A proline flanked by a leucine and a phenylalanine marked the site on the target, a DUF4430 domain-containing protein from Nibribacter, possibly represented here by a single domain. The binder was a 118-residue nanobody, numbered sequentially rather than by an antibody scheme. All structures and binding outcomes were computed, not measured.

Target: MAQASQPEKELTVTLNGKPINFEEKYSIDQLRGKLDFTIKDANLVKVTIYLIRGALPFNIYTINGPDDYKDFQFAEWLKGNKGKAKEGKGFQHAKRGDRVLFEYVWDGGASAVNLHLK

Starting nanobody: QVQLVESGGGLVQPGGSLRLSCAASGFTFSDYAVNWYRQVPGQGLEWVTSIDTGGKPQYADSVKGRFTVSRDNPKSTVSLQMNSLKPEDTGVYYCMAITDSPRPKIHWGQGTQVTVSS

Modelled complex:
């Protein structure tokens, strides 16, 4: 299928102000802290975070604005703890080899990036 | 254009059955795993079941033995047979298609309502 889309924009995800390097693998302990999201020269609309094993997404969290993530405990969410996120049943503790998919939408398109867990 | 359309929802008594369908168009269906989620008002999405590209299913513990997922690649459809329905199965059921790649493609349906009256 031929693609005729605008160039994708890169999402910057920071953990306690430090950018996550999506070419590296992270343990859950390395992911303690507060996430923040930005996208250069565009308006970020939505981020959806999936814990994925193969093609099976377990944990899902949707962020429509800063109030959705200011109290979000990402590392605890990866351990299967719902915390303040009102997510459904079926939460799982992340395992080595899982991915965290950040699906993001800006005012000009949509894309996704994986954070690989070790 | 890419579409996923759910159908088959409705009102059913506890102990009853429904068969949901998810019809796909506008993309190469056989390359995608398909997942079913459900959502109860005031709660997040709950993973229900998945079927991979080779037709291997997986189920949430809450539905094992009661629900059966299958796919028909020539017809670009996934079916979810729901038996022995309970009031807690009530919700909007969404299908979601995803590729297993470093940058997965994700398509969501608009949902179909299932109501199991107590």
């Amino acid at each position: 299928m031929a693609q005729a889309s605008q160039p994708e924009k890169e999402l910057t995800v920071t953990l306690n102000g430090k950018p996550i390097n999506f070419e590296e693998k992270y343990s859950i302990d390395q992911l303690r802290g507060k996430l923040d999201f930005t996208i250069k020269d565009a308006n970020l609309v939505k981020v959806t975070i999936y814990l994925i094993r193969g093609a099976l997404p377990f944990n899902i969290y949707t962020i429509n604005g800063p109030d959705d993530y200011k109290d979000f405990q990402f590392a605890e969410w990866l351990k299967g703890n719902k915390g303040k996120a009102k997510e459904g049943k079926g939460f799982q503790h992340a395992k080595r080899g899982d991915r965290v998919l950040f699906e993001y939408v800006w005012d000009g398109g949509a894309s996704a990036v994986n954070l690989h867990l070790k | 254009q890419v579409q996923l359309v759910e159908s088959g929802g409705g009102l059913v008594q506890p102990g009853g059955s429904l068969r949901l369908s998810c019809a796909a168009s506008g993309f190469t269906f056989s390359d995608y795993a398909v997942n079913w989620y459900r959502q109860v008002p005031g709660q997040g999405l709950e993973w229900v079941t998945s079927i991979d590209t080779g037709g291997k299913p997986q189920y949430a513990d809450s539905v094992k033995g009661r629900f059966t997922v299958s796919r028909d690649n020539p017809k670009s459809t996934v079916s979810l047979q729901m038996n022995s329905l309970k009031p807690e199965d009530t919700g909007v059921y969404y299908c979601m298609a995803i590729t297993d790649s470093p940058r997965p493609k994700i398509h969501w349906g608009q949902g179909t309502q299932v109501t199991v009256s107590s």

In the starting model, the binder's N35, Y37 and M96 met target P57, while its M96, I106 and W108 gathered around target Y50. Each trial modified the best design so far, and swaps were carried forward only where stated.

The I98D variant's affinity was estimated to be lower than that of the starting design. In CDR3, I98 had grazed target I52 and A55, whereas the aspartate variant could not be placed reliably. A charge was probably ill suited to those nonpolar neighbors.

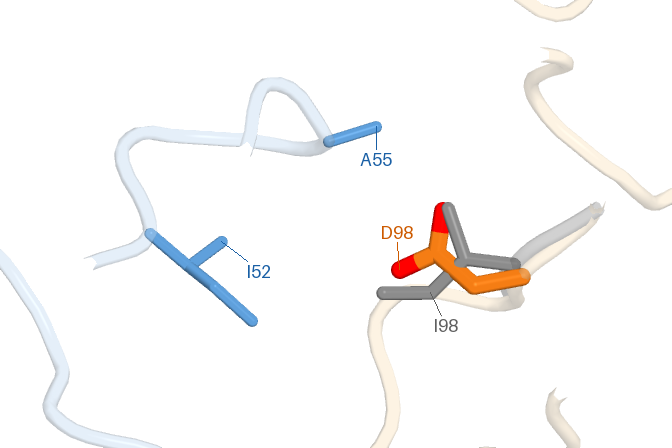
I98D near target I52 and A55, overlaid on the earlier pose, with the old side chain gray, the new one orange and target residues blue. The close-ups each come from a single predicted structure, whose polar contacts are dashed; only those that persist from model to model count as bonds in the text.

Taken together, S101R/P102Y appeared to disfavor predicted binding. In CDR3, S101 had brushed target R99, and the P102 backbone had hydrogen-bonded to target N114. The variant's placement was uncertain. Repulsion between arginines or a reshaped loop could have contributed.

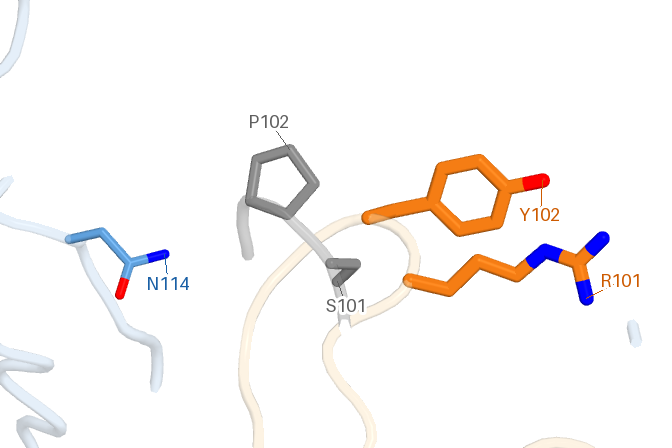
S101R/P102Y near target N114, overlaid on the earlier pose.

For D100E/S101Y/I106R, the prediction was a setback. These CDR3 swaps replaced slight contacts with target G54 and R99, along with the nonpolar contact between I106 and target Y50. No dependable binding mode emerged, and the effects could not be separated.

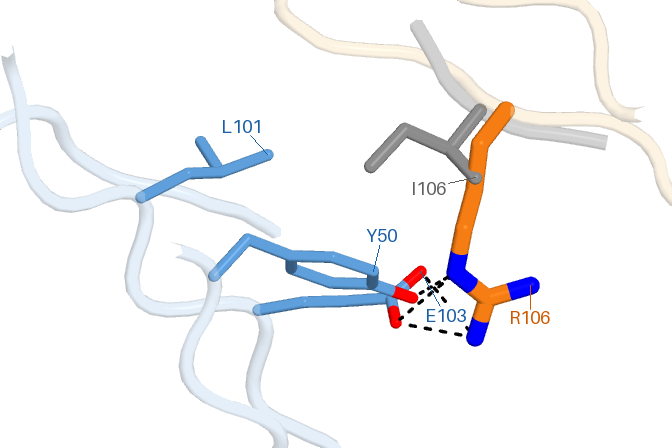
I106R with target Y50, L101 and E103.

The S50F variant's estimated affinity was close to that of the starting design. In CDR2, serine had only skimmed target L56. Phenylalanine lay against both A55 and L56, but binder Q58 lost its own contact with L56, so the changes may have offset each other.

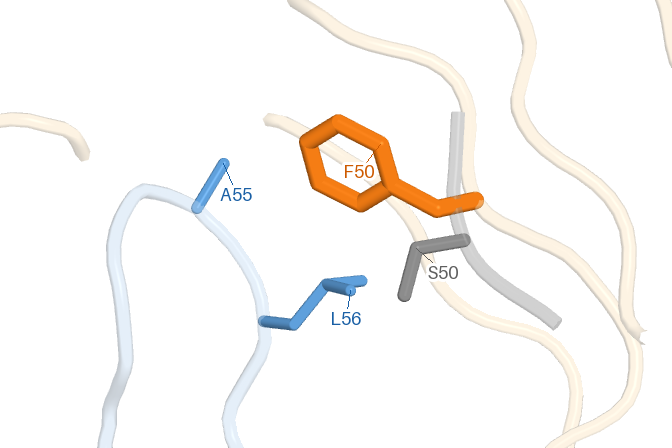
S50F with target A55 and L56.

As a pair, N35E/D100N appeared to weaken modelled binding. N35 in CDR1 had rested against target P57, and D100 had lightly touched target G54. The variant had no well-defined position on the target. A charge beside the proline was a plausible but untested cause.

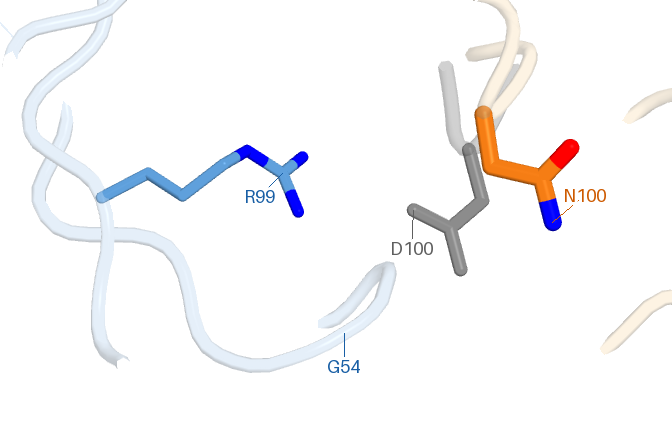
D100N near target G54 and R99, overlaid on the earlier pose.

For I98F/S101L/P102G, the prediction was an improvement, and all three swaps were kept. F98 reached target L101, and binder I106 gained contact with target E103. Neither the new leucine nor the glycine engaged the target consistently, and the backbone hydrogen bond to target N114 disappeared. The larger ring may have filled the nonpolar surface better, although no swap was isolated.

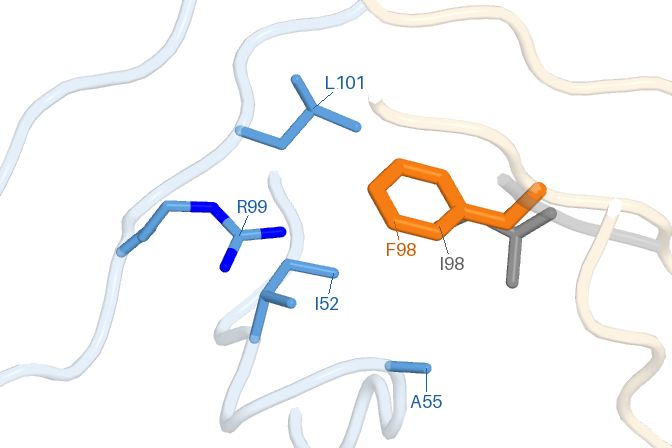
I98F with target I52, A55, R99 and L101.

The P104A variant's affinity was estimated to exceed that of the best design so far, and the swap was retained. Alanine, like proline, lay against target L101. Framework Y37 gained contact with target F58, while binder F98 and I106 lost contact with target L101, and I106 also left target E103. Removing the proline ring may have let CDR3 settle differently, but the contacts alone did not explain the gain.

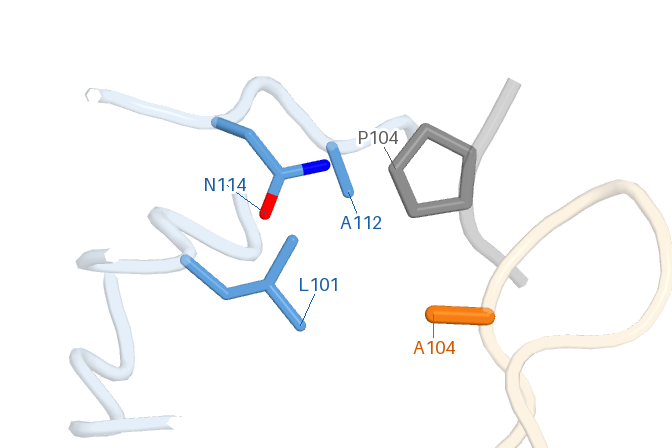
P104A with target L101, A112 and N114.

Taken on its own, G102P appeared neutral for predicted binding and was not adopted. Neither residue made lasting contact with the target, suggesting that this CDR3 position now tolerated either a flexible or a constrained backbone.

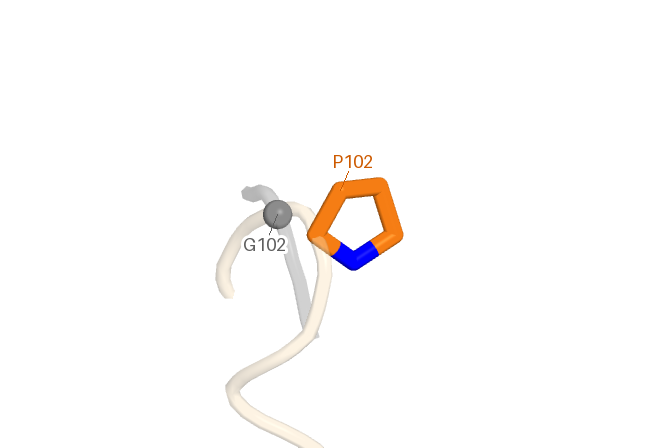
G102P, with no target residue close enough to be drawn.

For D100W, the prediction was a setback. By this stage, binder D100 formed a salt bridge with target R99. Tryptophan instead lay against target I52, R99 and N114 and hydrogen-bonded to the G54 backbone. Binder W108 gained packing against target Y50, but Y37 lost target F58. The added surface apparently did not compensate for the lost charge pair and aromatic contact.

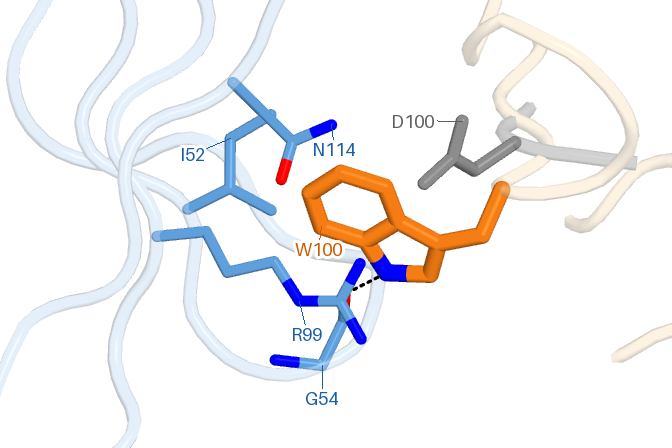
D100W with target I52, G54, R99 and N114.

The D100N/R103G variant's affinity was estimated to be far below that of the best design so far. Asparagine replaced the salt bridge to target R99 with hydrogen bonds to R99 and the G54 backbone. Glycine gave up the salt bridge from binder R103 to target E8 and its hydrogen bond to target S111. Binder Y37 again lost target F58. The missing charge pairs probably mattered, though their shares were unresolved.

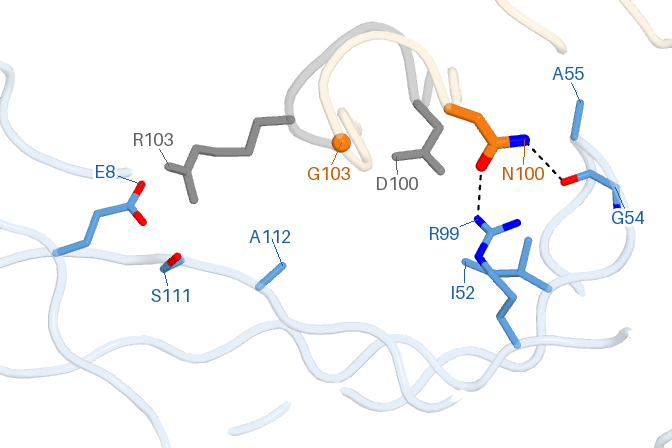
D100N/R103G with target E8, G54, R99, S111 and neighboring residues.

By itself, S50A appeared to disfavor modelled binding strongly. Binder S50 now rested against target L56, and the alanine variant could not be positioned with confidence. Phenylalanine, which also lacks a hydroxyl, had been tolerated in the starting design, so the contacts offered no simple explanation.

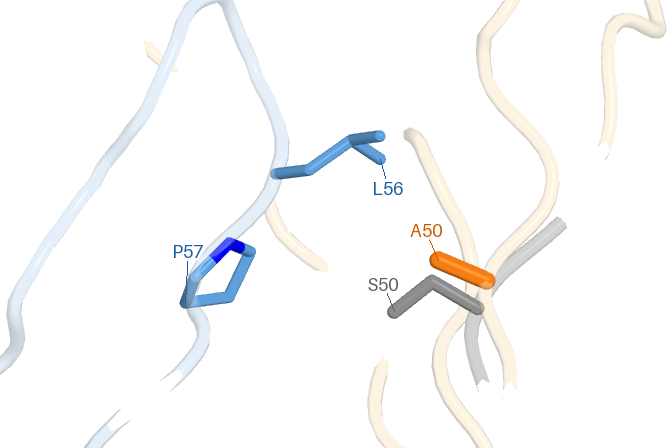
S50A with target L56 and P57.

For Q58Y/G102P, the prediction was an improvement, and both swaps were carried forward. In CDR2, tyrosine took over glutamine's contact with target L56, while binder S50 lost its contact there. The restored proline remained disengaged from the target. Because G102P alone had been neutral, the gain probably came from the aromatic ring offering the leucine a broader nonpolar face.

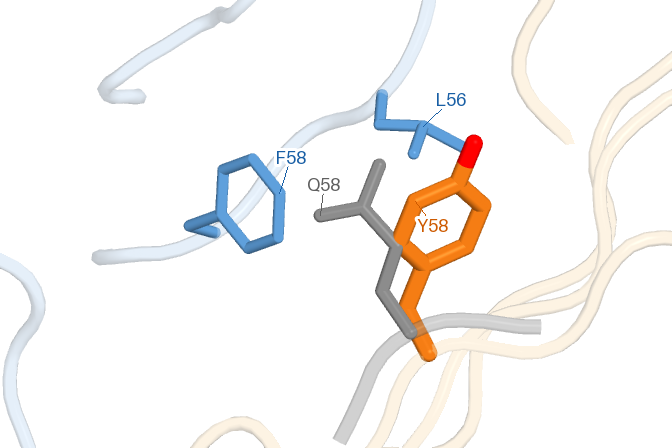
Q58Y with target L56 and F58.

The Y58F/F98R variant's affinity was estimated to be much lower than that of the best design so far. Binder Y58 had covered target L56, and F98 now sat against target I52, A55 and P57. The variant yielded no trustworthy arrangement. As with I98D, a charge in this nonpolar patch was the likelier cause, but loss of the tyrosine hydroxyl could not be excluded.

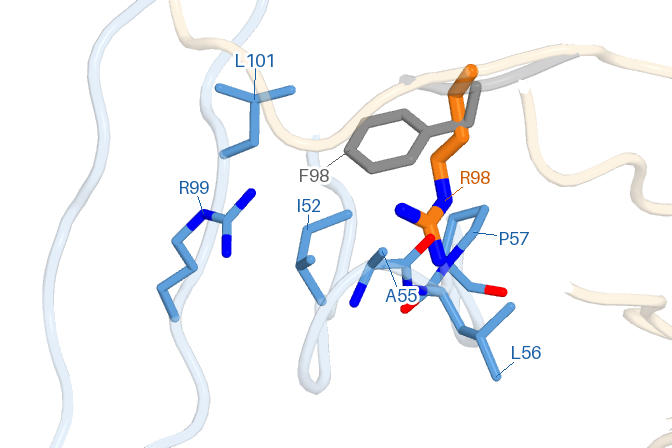
F98R near target I52, A55, P57 and neighboring residues, overlaid on the earlier pose.

In combination, L101S/I106V appeared to disfavor predicted binding. Neither leucine nor serine at binder position 101 held a persistent target contact. Valine still met target Y50, as isoleucine had, so the contacts did not reveal the cause.

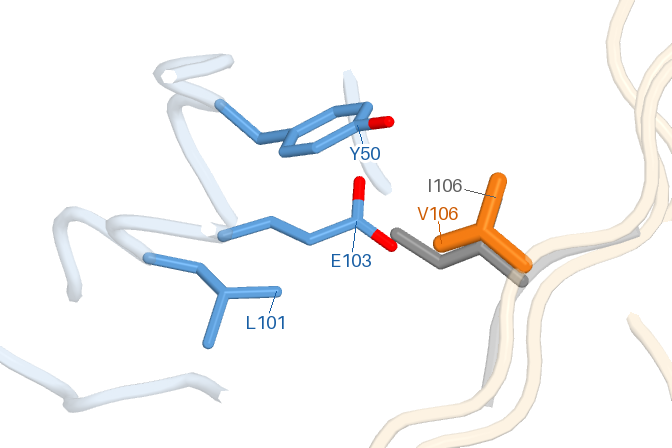
I106V with target Y50, L101 and E103.

For I106V alone, the prediction was a setback. The contact with target Y50 persisted, but valine is one carbon smaller and may have covered the ring less fully. This swap could therefore have accounted for the preceding result without any contribution from L101S.

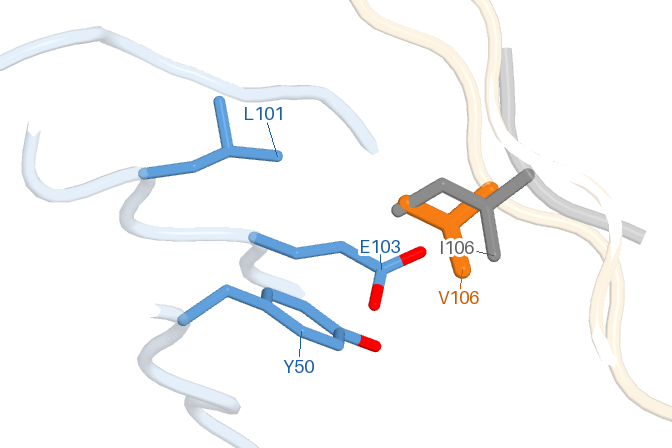
I106V with target Y50, L101 and E103.

The F98L/I106L variant's estimated affinity fell far below that of the best design so far. L98 kept target I52 but lost A55 and P57, while L106 touched target L101 and E103 as well as Y50. In the framework, Y37 and W47 both lost contact with target F58, including the Y37 hydrogen bond to its backbone. The altered CDR3 packing may have shifted the whole nanobody, though neither swap was tested alone.

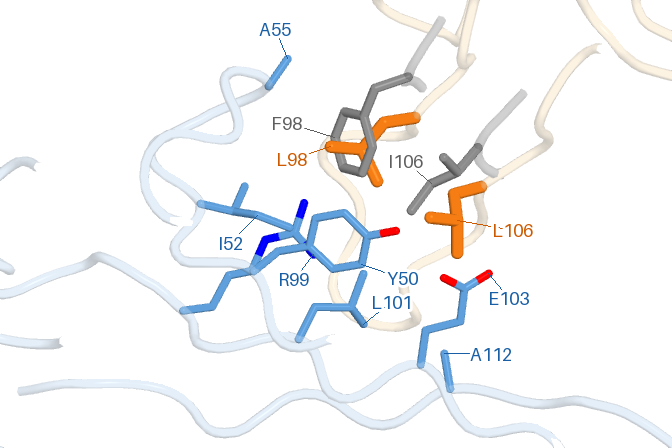
F98L/I106L with target Y50, I52, A55, L101, E103 and neighboring residues.

The best design overall carried Q58Y/I98F/S101L/P104A, with position 102 returned to proline. It was predicted to bind far better than the starting nanobody, with moderate confidence in the modelled interface.

Final nanobody: QVQLVESGGGLVQPGGSLRLSCAASGFTFSDYAVNWYRQVPGQGLEWVTSIDTGGKPYYADSVKGRFTVSRDNPKSTVSLQMNSLKPEDTGVYYCMAFTDLPRAKIHWGQGTQVTVSS

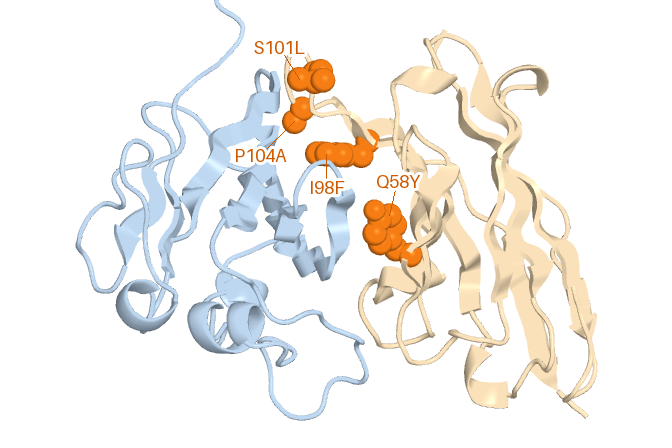
The final complex, with the target pale blue, the binder pale orange and side chains that differ from the start shown as orange spheres.

Overall, the predictions favored a largely nonpolar binder surface over the target's Y50–I60 stretch. They favored aromatic side chains at binder position 98, against target I52, A55 and P57, and at position 58, against target L56, although both arrived alongside other swaps. Isoleucine was preferred to valine at binder position 106 beside target Y50, and alanine to proline at position 104 beside target L101. Aspartate at binder position 100 supplied a charge partner for target R99.

The rest of the modelled interface rested on unchanged binder residues. N35 and M96 met target P57, and M96 and W108 met target Y50, with W108 also forming a hydrogen bond. Framework Y37, L45 and W47 covered target F58 and I60, and Y37 hydrogen-bonded to the backbone of target P57 and F58.

The predictions argued against charge at binder position 98, alanine at position 50 and the replacements tried for D100. Removing R103 also warranted caution, although its effect was never isolated and it held no steady contact in the final model. Extra contacts alone were a poor guide, since swaps that added them while giving up the R99 salt bridge or the framework's hold on target F58 were predicted to bind less well.